The starting design is a 93-residue minibinder that rests mainly through helices 1 and 4 against enterobactin synthase component D from Serratia rubidaea. All structures and binding effects described here come from computation, not measurement.

Target: MTHRFFAARGAHRPTLCFPWCEEGYIAALPTITYCRLTFDAAYYHDRQFTRYRIPLPTWLSGMPTARKADYLAGRYCARRALMCLGAHVTDVGVHLGRVPRWPEGFIGSISHSAKRAIALATNDARIRHLGVDTERHQPEAMREIAEMLASHAEAQYIARLPLAREWMLTLLFSAKESLFKALYPALQRDFDFMAAELAALAPAERRFTLRLTVTLSAHFKAGDCFDGYFSEDGDHLTTLVVVRQ

Starting binder: DDDDDLDEDELEKLISIFLTFLRVEFRRAKSIGDFDADDIYDILERAIKRVASKKKSPNLSTEEIIKLLYRKIFNPAPNSPDLADFLYYYLFA

A model of the two together, with the target as the first chain:
């Protein structure tokens, strides 16, 4: 039928700072809502934090406008994704480990890169873990981190695919970032890119599977598999890792 | 003026690459062991030097590019707690 990632339910009127903004739900998992947008830091203004009712953190107040625009865009998306679920509280704070603090009863994930931002949220108790990542294709950067990102075996596997190596590295980077964001709130422990490996890729279905190469805890063991989804839009890539009960 | 040897689009691309390298270096450093304020500065320095080594300019040395990027990314120079908050933000956003 369709392998679309985003099921749009509406778009907001463009602004100079957010020339495009879309919200809806994840087509394969409709209890997960999203908001995604493009943003242009050239039109950023500090009063937009007040306008959108997003607190400006003290560590950020002295930073350049581009850093403030990144934060604003991500938190705006998170607020919209929660509103799409009917959430009463739509502020996303910060936990002691400095991860996003979602309102009680909700989980979510935020990402921004290269003038794009996305946030996902859900209150579906059958969804235990959720991670999202968005990346612009940057072949030179991917070549630089390839050895830190992909095992020798993964590099050989990628080299035999009829797909561009750097595009595969972008997908792998984003997928491993989504896995990290999905597992970290439960794990409360950092793990490297080499702690997971690509176990399967289904390009026509826009799906992937990552497998842990090491035991991270009693609940996340070597050999455990995590299914994911990806979406391409021009030179941008979005990945999602979801763990259900 | 004299910092305009790199145009705004090129500079923003370099900053985007820096943020990617930062996430990678941070993840690797944190996964190895204990983590303190000196580790934060080492991570930042490694990431920015990696980016700066990729850029060639007839008018700027690698050291001058590093100073330019640091100013454009942080302005002003952040203290250690602000750097830690910056790193954790970009790791999870």
């Amino acid at each position: 039928m369709t392998h679309r990632f985003f099921a749009a339910r509406g778009a907001h009127r463009p602004t100079l700072c957010f020339p495009w903004c879309e919200e809806g739900y994840i087509a394969a998992l409709p209890t997960i809502t999203y908001c995604r947008l493009t943003f242009d830091a050239a039109y950023y203004h500090d009063r937009q934090f007040t306008r959108y009712r997003i607190p400006l953190p003290t560590w950020l107040s002295g930073m350049p406008t581009a850093r403030k625009a990144d934060y604003l865009a991500g938190r705006y998306c998170a607020r919209r994704a929660l509103m799409c679920l009917g959430a009463h509280v739509t502020d996303v704070g910060v936990h002691l480990g400095r991860v996003p603090r979602w309102p009680e009863g909700f989980i979510g994930s935020i990402s921004h890169s290269a003038k794009r931002a996305i946030a996902l949220a859900t209150n579906d108790a059958r969804i235990r873990h959720l991670g999202v990542d968005t990346e612009r294709h940057q072949p030179e950067a991917m070549r630089e981190i390839a050895e830190m990102l992909a095992s020798h075996a993964e590099a050989q596997y990628i080299a035999r695919l009829p797909l561009a190596r750097e595009w595969m590295l972008t997908l792998l980077f984003s997928a491993k970032e989504s896995l990290f964001k999905a597992l970290y709130p439960a794990l409360q422990r950092d793990f490297d890119f080499m702690a997971a490996e690509l176990a399967a890729l289904a390009p026509a279905e826009r799906r992937f599977t990552l497998r842990l190469t090491v035991t991270l805890s009693a609940h996340f063991k070597a050999g455990d598999c995590f299914d994911g989804y990806f979406s391409e839009d021009g030179d941008h890539l979005t990945t999602l890792v979801v763990v259900r009960q | 003026d004299d910092d305009d040897d790199l145009d705004e689009d090129e500079l923003e691309k370099l900053i985007s690459i820096f943020l990617t390298f930062l996430r990678v270096e941070f993840r690797r450093a944190k996964s190895i062991g204990d983590f303190d304020a000196d580790d934060i500065y080492d991570i930042l320095e490694r990431a920015i030097k990696r980016v700066a080594s990729k850029k060639k300019s007839p008018n700027l040395s690698t050291e001058e590019i590093i100073k330019l990027l640091y100013r454009k990314i942080f302005n002003p120079a952040p203290n250690s707690p602000d750097l830690a908050d910056f790193l954790y933000y970009y790791l999870f956003a």

On binder helix 1, F21 and V24 meet a nonpolar patch around target I145, while R23 and R27 form salt bridges with target E177. Helix 4 lays F86 and Y89 against target W59. Residues belong to the binder unless marked as the target's. Each step edits the reference, the best design so far.

## Step 1: Helices 1 and 4

R23K, D85E and Y90W together rank better and are carried forward. The pose shifts. K23 keeps the salt bridge to target E177 but loses those to target D133 and E135, and E85 leaves target W59. W90 trades a hydrogen bond with target D70 for packing against target R67 and a backbone hydrogen bond to target R98. The larger ring may offset the losses.

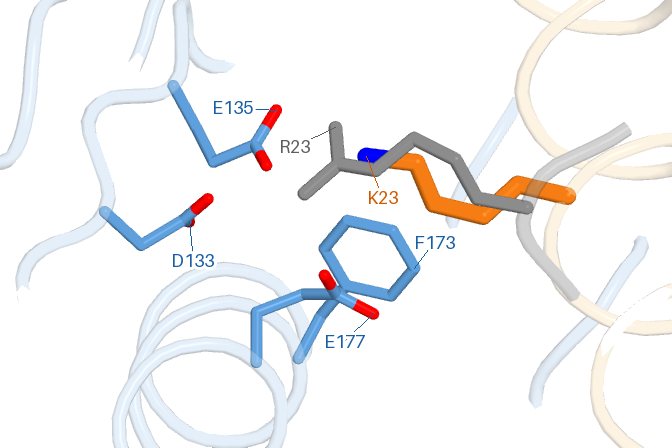
R23K near target D133, E135, F173 and E177, with the old side chain gray, the new orange and target residues blue. Each close-up shows one of several predicted models, with close polar atoms joined by dashes; the discussion ignores those that don't recur across predictions.

## Step 2: Glutamine and leucines

With R27Q, F74L and A93L, the design ranks far worse and cannot be placed reliably. In the reference, R27 pairs with target E177 amid target F180, F191 and F193, while F74 rests on target P64 and R67. Glutamine's shorter reach and missing charge may explain the drop.

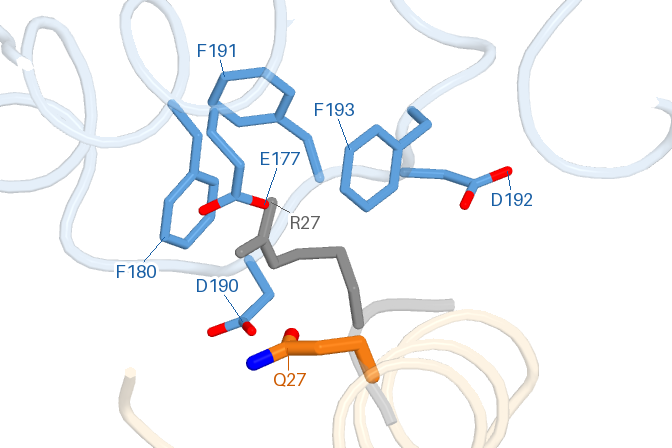
R27Q overlaid on the reference pose, near target E177, F180 and F193.

## Step 3: Removing charges

E12Q, I17V, R27Q and R50A are predicted to weaken binding greatly. No dependable pose emerges. The neutral replacements cannot supply the salt bridges that E12, R27 and R50 make with target R136, E177 and E144, respectively.

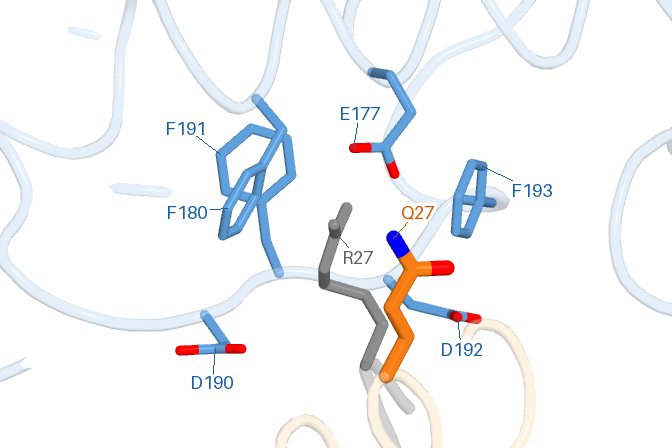
R27Q superimposed on the reference pose, beside target E177, D190 and F191.

## Step 4: Leucine, methionine, asparagine

The variant with V24L, E25M and K54N underperforms badly in silico. Positions 24 and 25 keep their partners, including target M148. However, N54 loses the salt bridge to target E144, and R50 loses its hydrogen bond to that residue's backbone. These losses may matter, as may leucine's extra bulk.

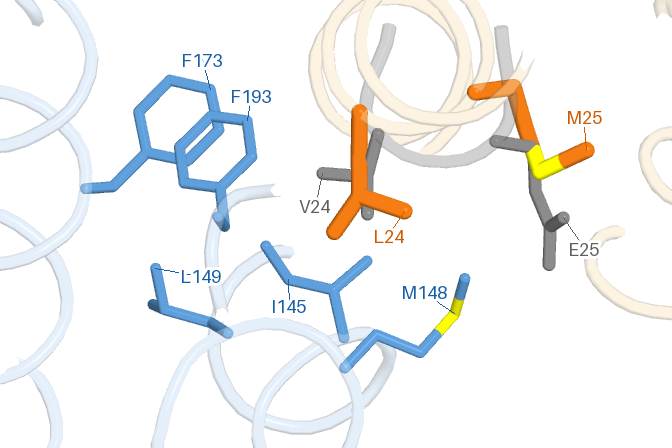
V24L and E25M near target I145, M148 and F193.

## Step 5: Redistributing nonpolar groups

S16I, V24A, K54L and Y89Q rank far worse. A24 still meets target I145, M148 and F193, though alanine offers less surface to bury. L54 touches target E144 without pairing charges, and Q89 meets target G97. Nearby, R28 and S31 lose contacts with target D192 and D190, suggesting a looser fit.

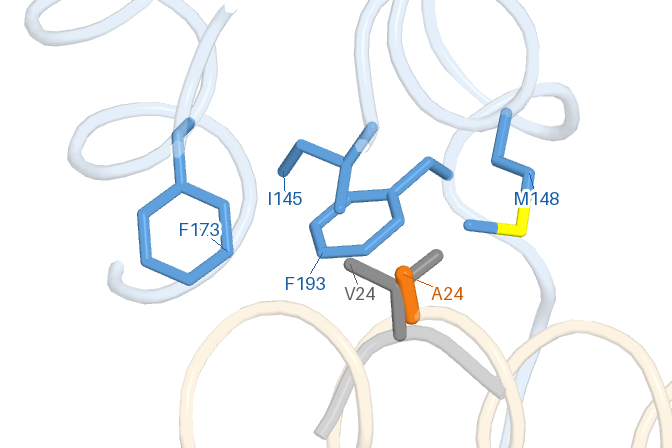
V24A among target I145, M148, F173 and F193.

## Step 6: Rings and a lysine

T20Y, F21W, R27K and A93Q are expected to give a much weaker binder. Its placement is uncertain. Larger rings may crowd target I145, where T20 and F21 sit, and lysine keeps arginine's charge without its flat, hydrogen-bonding tip.

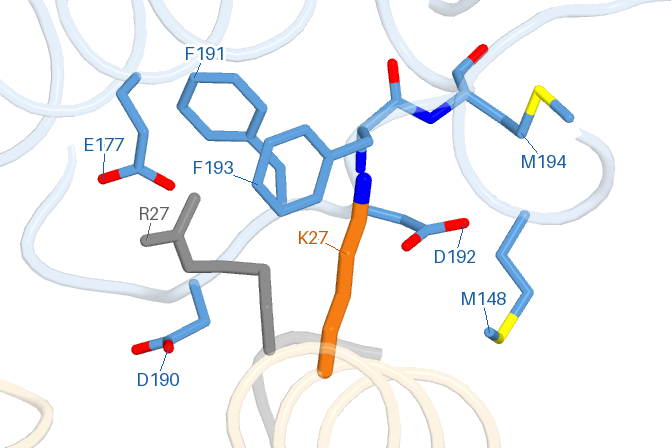
R27K laid onto the reference pose, near target E177, F191 and F193.

## Step 7: Around the end of helix 1

Combining R27L, K30R, S31A and F74L ranks far worse, with no trustworthy binding mode. Leucine could suit the target phenylalanines around position 27, but cannot replace the salt bridge to target E177. The loop edits also alter residues that touch target D190.

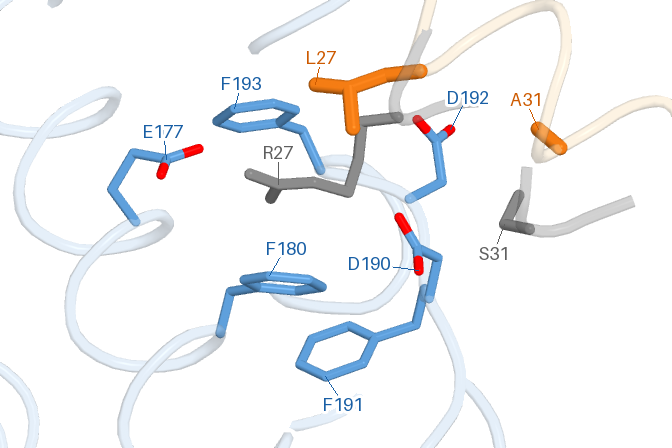
R27L and S31A overlaid on the reference pose, near target E177, D190 and F191.

## Step 8: Introducing proline

K13L, R27P, K30S and F74W are predicted to weaken binding sharply, and the pose is unresolved. Proline removes the charge facing target E177 and, lacking a backbone amide hydrogen, may also distort helix 1.

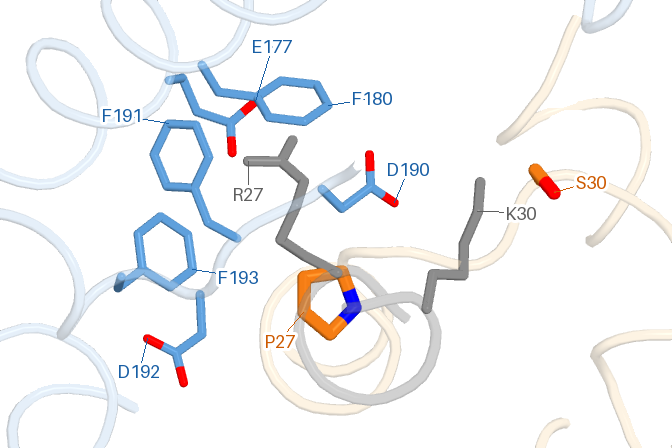
R27P and K30S near target E177, F180 and D190.

## Step 9: Small residues and a tyrosine

G33T, F74A, N75G and F92Y outperform the reference in silico and are carried forward. Whereas F92 has no stable contact, Y92 hydrogen-bonds to target E177 and lies against target F180 and K181. A74 and G75 only graze target P64, and T33 stays off the interface. As the pose shifts, T20 gains a hydrogen bond to target Q138. The tyrosine hydroxyl plausibly anchors helix 4, though its effect is not isolated.

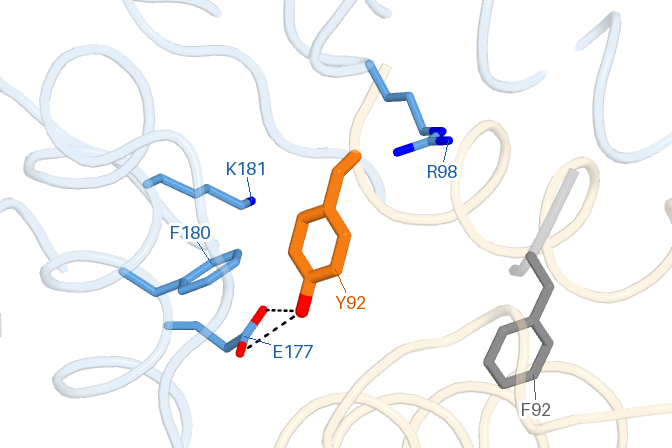
F92Y near target R98, E177, F180 and K181, with the old binder laid onto the new pose.

## Step 10: Helix 1 and position 90

Against this new reference, E12Q, T20S, F21R and W90F rank far worse. R21 gains a salt bridge to target E144, but Q12 loses the one to target R136 and S20 gives up the hydrogen bond to target Q138. F90, lacking tryptophan's ring NH, loses the bond to target D70 and meets target P64 in a shifted pose. The losses appear to outweigh the gain.

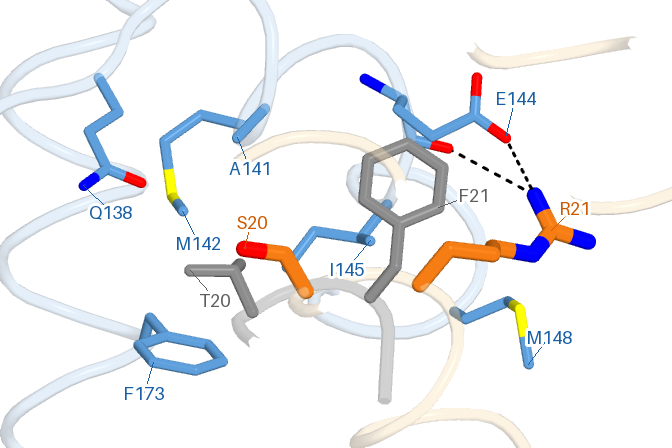
F21R and T20S near target Q138, E144 and I145.

## Step 11: Adding nonpolar surface

S31A, K54L and Y89W should yield a weaker binder, according to the prediction. A31 and L54 gain contacts, while W89 exchanges target V94 for M63 and loses a backbone hydrogen bond to target R67. The pose moves and F21 loses some packing, so the added contacts may come at the expense of existing ones.

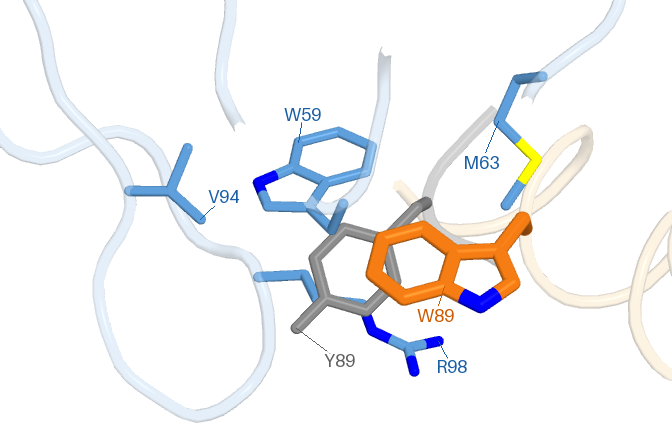
Y89W among target W59, M63, V94 and R98.

## Step 12: Helices 3 and 4

K72E, A74V and E85M rank worse. V74 sits more fully against target P64, but the pose shifts and neutral M85 loses the salt bridge to target R98. That charge pair may be worth more than the added packing.

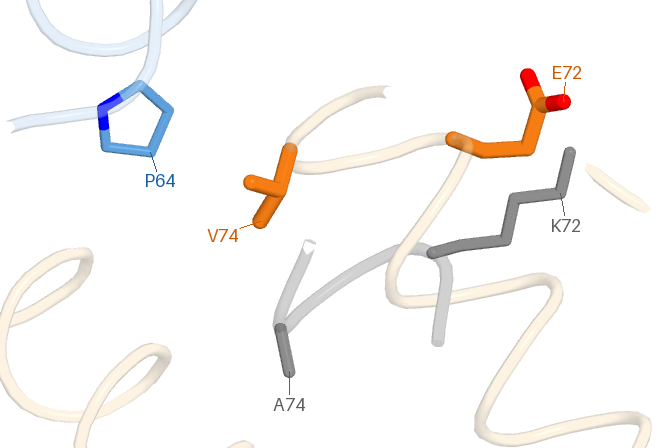
A74V and K72E near target P64, with the old binder laid onto the new pose.

## Step 13: Tyrosine, threonine, leucine

R27Y, I73T and F86L underperform by a wide margin in silico, leaving no reliable complex to inspect. Tyrosine may fit poorly where arginine reaches target E177, and F86L removes a ring that rests on target M63.

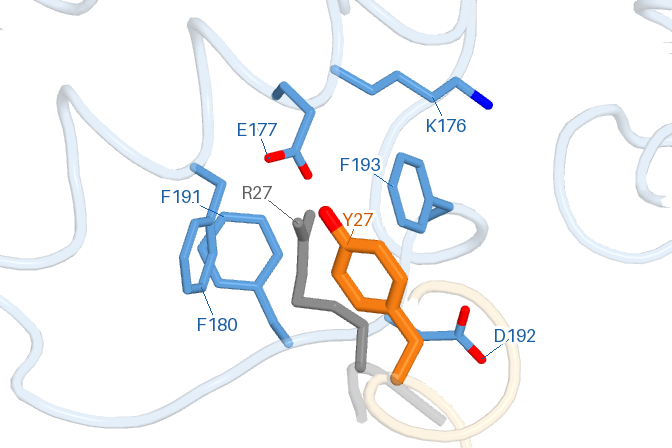
R27Y overlaid on the reference pose, near target E177, F180 and F193.

## Step 14: Introducing histidine

E12Q, F21N, R27H and L91A are predicted to weaken binding. H27 preserves much of arginine's network, with a hydrogen bond replacing the salt bridge to target E177. Q12 loses its pairing with target R136, and N21 scarcely reaches target E144 and I145. Any of these could contribute.

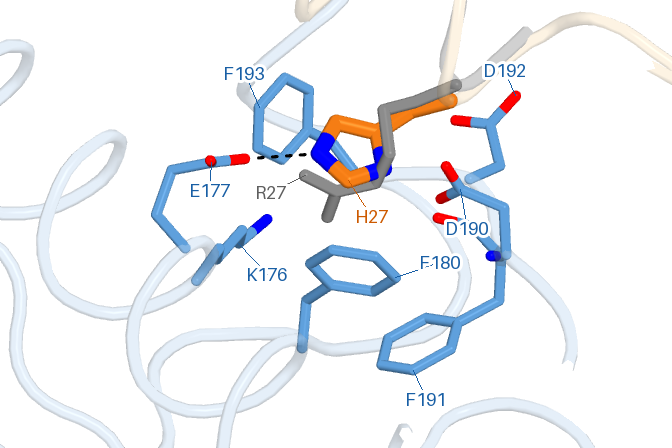
R27H among target E177, F180, D190 and F193.

## Step 15: Larger side chains

The design with K13R, T20I, V51L and Y89W ranks worse. R13 brings positive charge close to target R136, whose salt bridge with E12 disappears, suggesting repulsion. I20 packs against target Q138 without threonine's hydrogen bond, L51 leaves the interface, and W89 trades target V94 and R98 for G97.

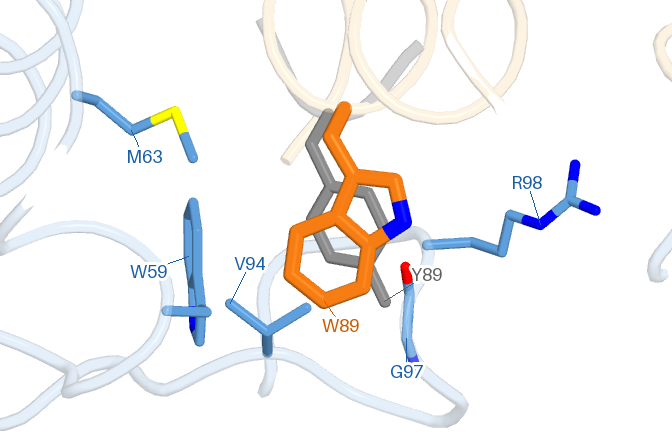
Y89W near target W59, V94, G97 and R98.

## Step 16: Conservative exchanges

K23R, V51L and E85D rank about the same, so the reference stays. R23 adds a salt bridge to target D133, L51 swaps target E144 for A141, and D85 still pairs with target R98. Restoring the original residues at 23 and 85 without evident cost hints that Y90W drove the gain in step 1, although the background differs.

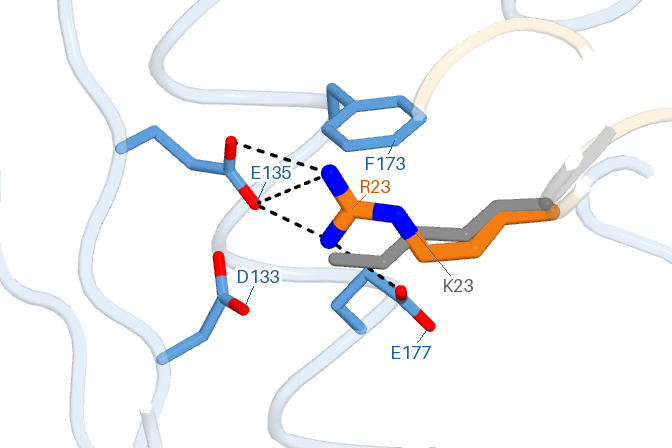
K23R near target D133, E135, F173 and E177.

## What the predictions favor

The best design comes from step 9. It ranks better than the start, has a confidently predicted interface, and carries R23K, G33T, F74A, N75G, D85E, Y90W and F92Y.

Final binder: DDDDDLDEDELEKLISIFLTFLKVEFRRAKSITDFDADDIYDILERAIKRVASKKKSPNLSTEEIIKLLYRKIAGPAPNSPDLAEFLYYWLYA

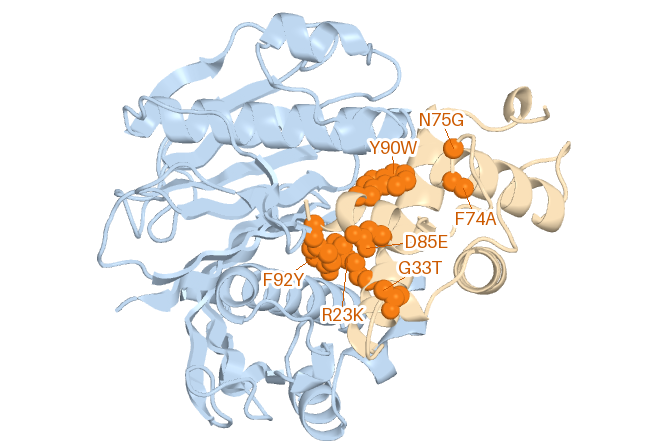
The final complex, with the target pale blue, the binder pale orange and side chains changed from the start as orange spheres.

Because edits come in groups, preferences at single positions are inferences. On helix 1, the predictions favor arginine at 27, reaching target E177 amid aromatic rings, and lysine or arginine at 23 for the same acidic region. They also favor threonine at 20 to bond with target Q138, and phenylalanine at 21 and valine at 24 against target I145. Complementary charges flank this core: E12 for target R136, R50 for target E144, and either acid at 85 for target R98.

On helix 4, they favor aromatics that both pack and hydrogen-bond: Y89 by target W59, W90 by target D70 and Y92 by target E177. They disfavor replacing R27, resizing V24, putting positive charge beside target R136, and trading matched polar contacts for nonpolar surface.